# Mutating a nanobody against a RelE family toxin

The target is a type II toxin-antitoxin system RelE family toxin from Planococcaceae.

Target sequence: MLKILLDKQPRKFLQKQEKSVQLRIYNALQGLKEIPPVGDIRKMQGRQDSYRLRVGTYRAIYTIDYVSETVHILTIDNRGSIY

Starting nanobody, numbered sequentially along the chain: QVQLVESGGGPVEAGGSLRLSCAASGRTSSIKLMAWFRQAPGKEREFLSVLVWSSGRASIADSVKGRFTMSRDPAKITVYLQMNGLKPEDTAVYYCAASSSSFFNVGYSDGESLDWGQGTQVTVSS

Structure prediction before any mutation:
Amino acid sequence: MLKILLDKQPRKFLQKQEKSVQLRIYNALQGLKEIPPVGDIRKMQGRQDSYRLRVGTYRAIYTIDYVSETVHILTIDNRGSIY
Amino acid sequence: QVQLVESGGGPVEAGGSLRLSCAASGRTSSIKLMAWFRQAPGKEREFLSVLVWSSGRASIADSVKGRFTMSRDPAKITVYLQMNGLKPEDTAVYYCAASSSSFFNVGYSDGESLDWGQGTQVTVSS
Repeated sequence: MLKILLDKQPRKFLQKQEKSVQLRIYNALQGLKEIPPVGDIRKMQGRQDSYRLRVGTYRAIYTIDYVSETVHILTIDNRGSIY
Repeated sequence: QVQLVESGGGPVEAGGSLRLSCAASGRTSSIKLMAWFRQAPGKEREFLSVLVWSSGRASIADSVKGRFTMSRDPAKITVYLQMNGLKPEDTAVYYCAASSSSFFNVGYSDGESLDWGQGTQVTVSS
């Protein structure tokens, strides 16, 4: 029922990764389509309706909109990176 | 701002059915989503279903899909949870919730942004 929509930043971030990393993150994102979502999930501080999915050293910030039935992936980054 | 009153709980035999109601009052024009949760003693609160108020569309948690359904009566500003094929593990306090936001991370909400009812006890015996 739910579908995943990647914003511009997550799309660009994934395009730069090795294929094994792309697949690993992609598979983890599919867990967010479940009801309730499955994964290493935490609530974001100070942001209503936004949550964090961790995948190893990577994290994806997302929100779920039940009117559009969409999981919006807002950002993906690598927390193990100094930059 | 929104008051919610659940009803329809009680004892029921395994395999039986029960229909819960949740009537909303107060600032009901702000409601965008209505949801059902449950909490068994010593367990975390479990999401069961969410309904988009404007359309009446409902999403049901995978753990109860096929047995539970959610619906509404817009004239009474009331939502229902129809529970069929009840099992002892369905024993819990069932809670109704309302949100003025269309955004809701089911299963991970701590309830700070929701209006909650008082709960209604469902007890399923073998």

All structures and binding effects described here are computed predictions, not laboratory measurements.

## The binder's CDR3 loop

What does Ser101Asn in CDR3 do to the starting design? Predicted binding stays about the same. Asparagine offers a longer polar side chain with an amide, but neither version settles into a reliable pose, so there are no contacts to compare. The starting sequence remains the working design.

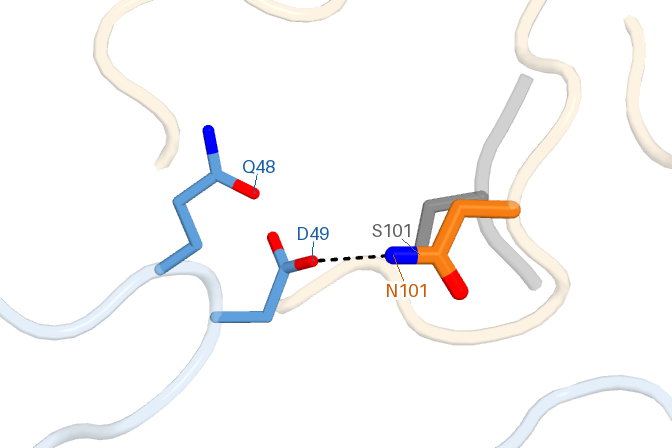
Ser101Asn with target Gln48 and Asp49; close-ups show the old side chain in gray, the new one in orange and target residues in blue. Each close-up shows one of several predicted models, with close polar atoms joined by dashes; the discussion ignores those that don't recur across predictions.

How does Ser102His, one position along, compare? Predicted affinity is essentially unchanged. An imidazole ring replaces a small hydroxyl side chain, the placement of the nanobody stays uncertain, and the mutation is set aside.

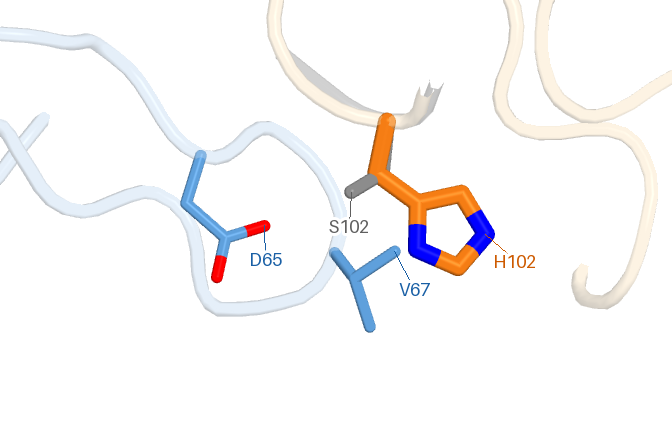
Ser102His with target Asp65 and Val67.

What follows from Asp110Trp, further along CDR3? The modelled interaction is about as strong as before. The mutation trades a negative charge for a large aromatic surface, but the tryptophan finds no lasting partner on the target. It is not kept.

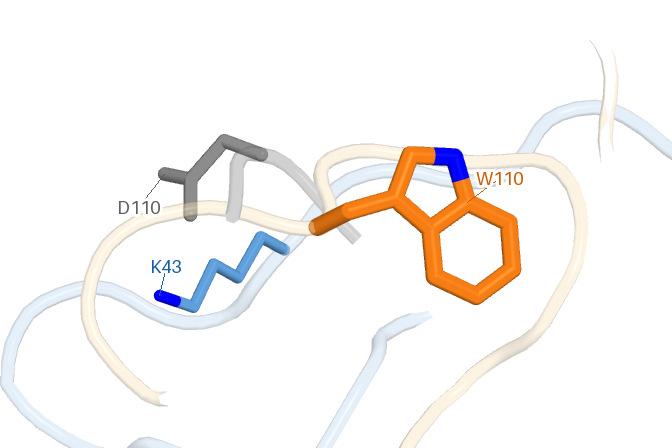
Asp110Trp with target Lys43.

And Asp110Ser at the same position? Predicted binding again holds level, and serine likewise makes no consistent contact. With such different replacements behaving alike, position 110 seems to matter little in this background. Asp110 stays.

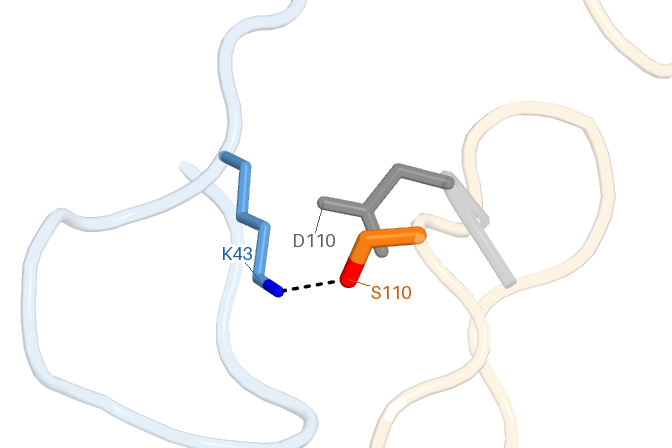
Asp110Ser with target Lys43.

What is the effect of Glu112Gln, also in CDR3? Predicted affinity hardly moves. Glutamine removes the charge while keeping nearly the same shape, and the pose remains unresolved. The working design is unchanged.

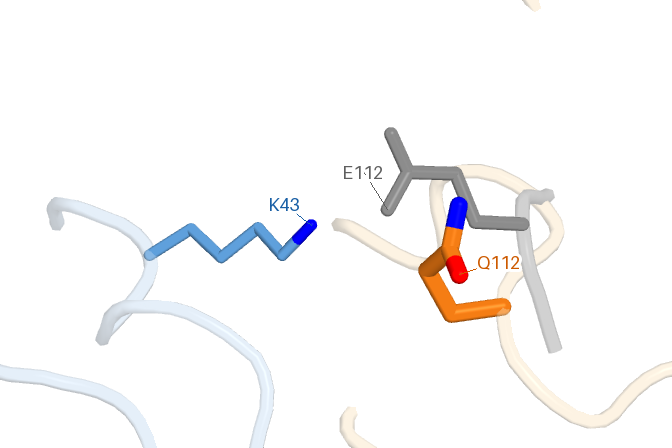
Glu112Gln with target Lys43.

How does the loop respond to Ser101Pro? This mutant is predicted to bind more weakly and is dropped. Proline restricts the backbone and removes its amide hydrogen, which could explain why it is less well tolerated than asparagine. Without a dependable pose, contacts cannot confirm this.

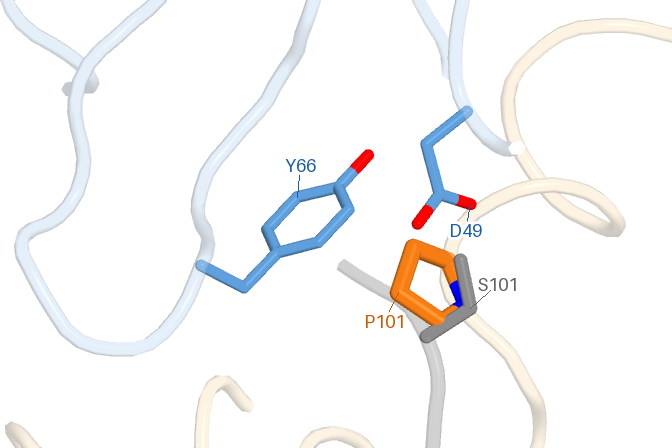
Ser101Pro with target Asp49 and Tyr66, the previous binder laid onto the new pose.

## The binder's CDR2 loop

What happens with Arg57Glu, a charge reversal in CDR2? The modelled interaction gets weaker, so Arg57 stays. The target may prefer a positive charge here to a negative one, although neither design is placed securely enough to show a partner.

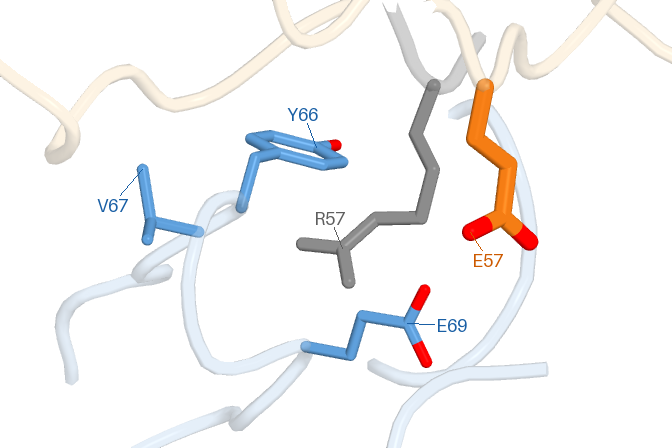
Arg57Glu with target Tyr66, Val67 and Glu69.

How does Ser59Phe, nearby in CDR2, fare? Predicted binding is stronger, and this mutant becomes the working design. The serine version has no well-defined pose, whereas Phe59 rests against target Ile35, Tyr66 and Glu69. Its ring probably anchors the nanobody by covering nonpolar surface that serine is too small and polar to bury.

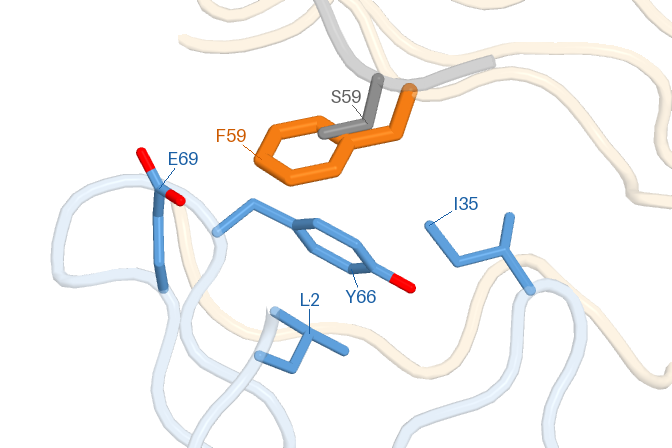
Ser59Phe with target Leu2, Ile35, Tyr66 and Glu69.

## Around target residues 63 to 67

With Phe59 in place, what does Phe103Ile in CDR3 do? Predicted affinity increases, and the mutation is carried forward. Phenylalanine lies against target Asp65, while isoleucine keeps that contact and also meets Asp49 and Thr63. The compact, branched side chain seems to fit this stretch of strand better than a flat ring does. Though its neighbours are polar, it can nestle against their carbon atoms.

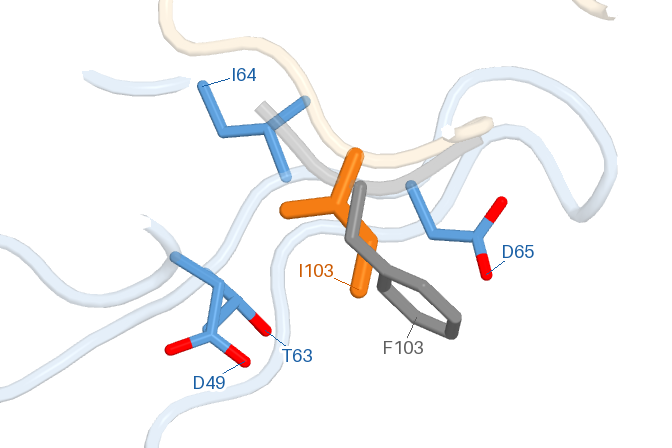
Phe103Ile with target Asp49, Thr63, Ile64 and Asp65.

What comes of Val52Ile in CDR2? The mutant is predicted to bind more weakly than the working design, which keeps its valine. Both residues touch target Tyr66 and Val67, so the contacts do not explain the difference. The space may be too snug for an extra carbon.

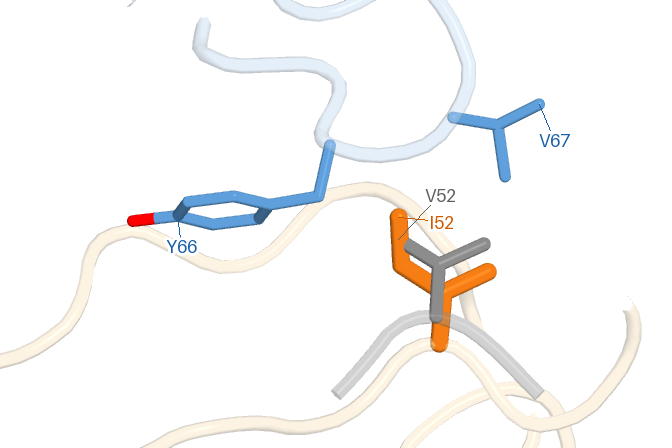
Val52Ile with target Tyr66 and Val67.

And Val52Met? Predicted binding is much weaker, and Val52 stays. Methionine also touches target Tyr66 and Val67, but binder Leu33 in CDR1 loses its contact with Tyr66, while framework Phe47 gains one with target Pro36. The longer chain may disturb the packing around the tyrosine. Both substitutions are consistent with a site that has little room beyond valine.

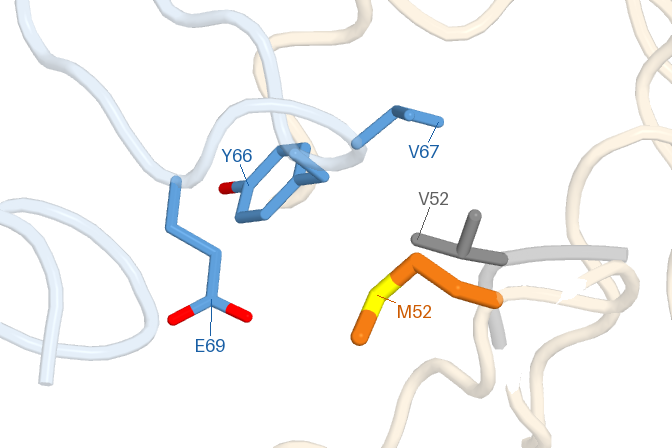
Val52Met with target Tyr66, Val67 and Glu69.

What does Ser102Tyr in CDR3 change? The modelled interaction gets weaker, and the mutant is discarded. Ser102 hydrogen-bonds to target Asp65, pairs its backbone with that of Tyr66 and touches Val67. Tyrosine retains the backbone pairing and the Val67 contact but loses the bond to Asp65. Binder Val52, Ile103 and Phe104 also part from target Val67, Asp49 and Tyr66, respectively.

A short hydroxyl side chain appears well placed to reach the carboxylate without crowding its neighbours. The neutral result for histidine came in a design with no settled pose, so it says little about this arrangement.

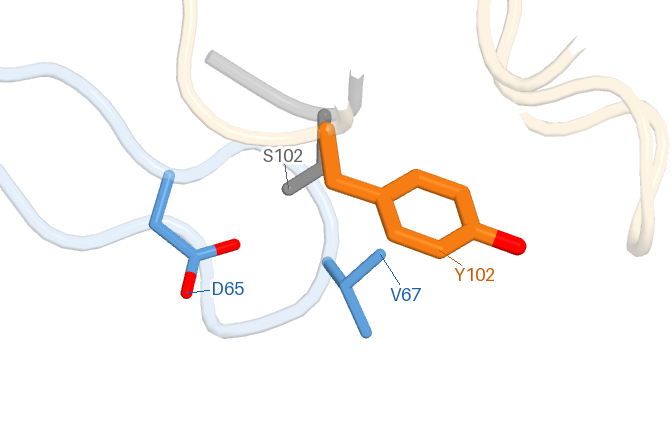
Ser102Tyr with target Asp65 and Val67.

## Where CDR3 faces the target

How does Ser99Lys, near the start of CDR3, affect the complex? Predicted affinity increases, making this the new working design. Serine has no persistent contact with the target, whereas the long, positively charged lysine forms a salt bridge with target Asp49. That pairing apparently outweighs the loss of contact between binder Val52 and target Val67.

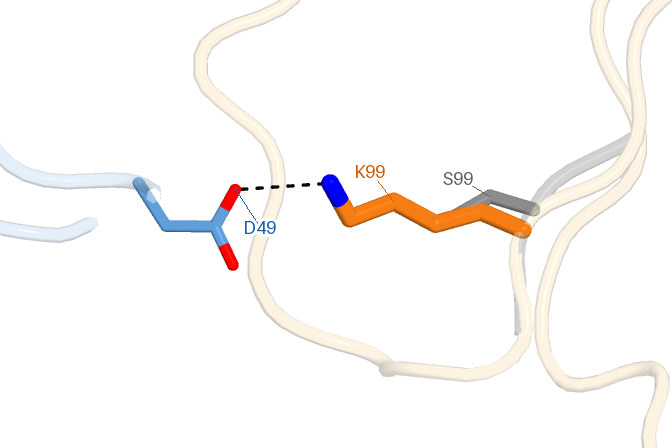
Ser99Lys with target Asp49.

What is the result of Phe104Leu? Predicted binding is about the same, so Phe104 is retained. Like phenylalanine, leucine lies against target Tyr66 and makes a backbone hydrogen bond with the backbone of Ile64. An aromatic ring therefore seems optional here.

The neighbours adjust. Binder Ile103 exchanges its contact with target Asp49 for one with Ile64, and binder Asn105 gives up a hydrogen bond to target Tyr62 for bonds to the backbones of Asp49 and Ile64. These changes appear to balance out.

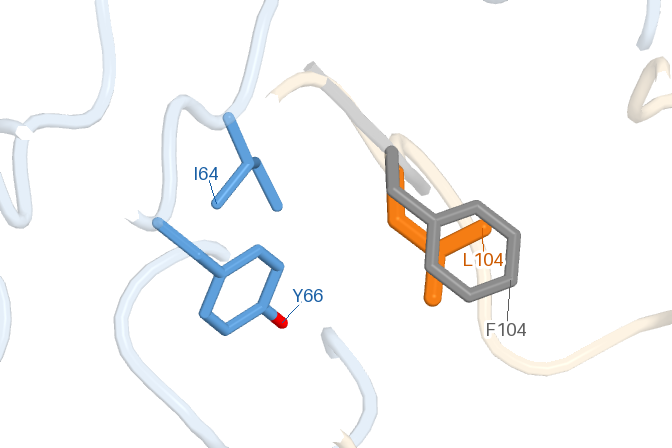
Phe104Leu with target Ile64 and Tyr66.

And Phe104Gly? Predicted affinity decreases, and the working design stands. The backbone bond to target Ile64 survives, but glycine has no side chain to lay against Tyr66. Binder Ser102 also loses its hydrogen bond to target Asp65, Ile103 leaves Asp49, and Asn105 no longer packs against Tyr62.

Asn105 instead meets target Pro37 and Ile64, and the backbone of binder Val106 bonds to Tyr66, but this evidently does not compensate. Read together with leucine, the result suggests that position 104 needs hydrophobic bulk. Glycine's flexibility may add to the cost.

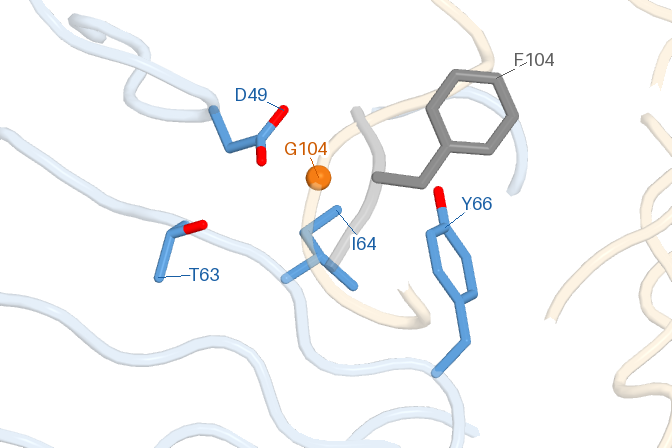
Phe104Gly with target Asp49, Thr63, Ile64 and Tyr66.

What does Val106Pro do in this loop? The mutant is predicted to bind more tightly and becomes the working design. Valine contacts target Pro36 and Tyr66, and proline keeps both while adding Pro37. Binder Phe47 also gains contact with target Pro36, and Ile103 with Ile64. The proline ring plausibly complements this nonpolar patch and may steady CDR3 in a shape that fits it.

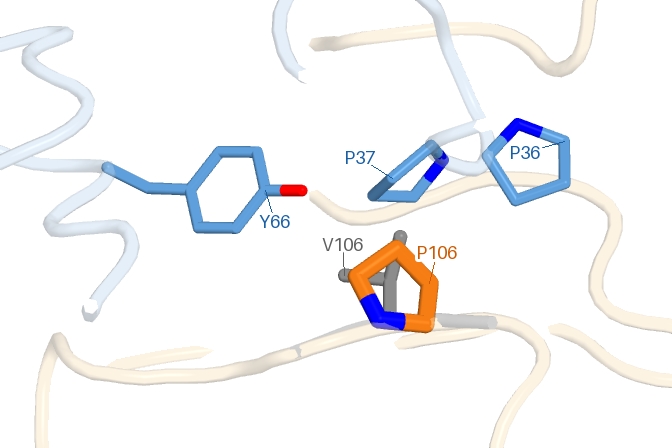
Val106Pro with target Pro36, Pro37 and Tyr66.

## The interface as a whole

The best design overall combines Ser59Phe, Ser99Lys, Phe103Ile and Val106Pro. Its predicted binding is much stronger than that of the starting nanobody, and its modelled interface is well defined.

Final sequence: QVQLVESGGGPVEAGGSLRLSCAASGRTSSIKLMAWFRQAPGKEREFLSVLVWSSGRAFIADSVKGRFTMSRDPAKITVYLQMNGLKPEDTAVYYCAAKSSSIFNPGYSDGESLDWGQGTQVTVSS

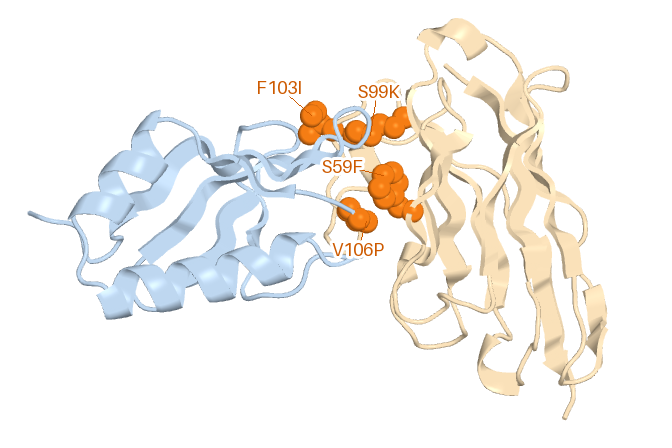
The final complex, with the target in pale blue, the binder in pale orange and side chains that differ from the start as orange spheres.

The predictions favor a hydrophobic cradle around target Tyr66, formed by binder Leu33, Val50, Val52, Phe59, Phe104 and Pro106. Position 59 benefits from a large ring, 52 does best with valine among the residues tried, and 104 accepts phenylalanine or leucine. The cradle extends over the target's Ile35–Pro37 loop through binder Phe47, Phe59, Pro106 and Tyr108.

Along target residues 62 to 66, the models favor backbone pairing from binder positions 102 and 104, with a small hydrogen-bond donor at 102 for Asp65 and a branched aliphatic side chain at 103. Binder Asn105 bonds to target Tyr62, and Tyr108 to the backbone of Pro37, though neither binder residue was varied.

The target's acidic residues call for positive partners: Lys99 for Asp49 and Arg57 for Glu69. The latter salt bridge offers a likely reason for the weaker predicted binding of Arg57Glu. Framework Asp62 pairs its backbone with target Ile35 but sits near the like-charged Glu34, a possible liability that remains untested.

The predictions argue against a negative charge at binder position 57, side chains larger than valine at 52, proline at 101, tyrosine at 102 and glycine at 104.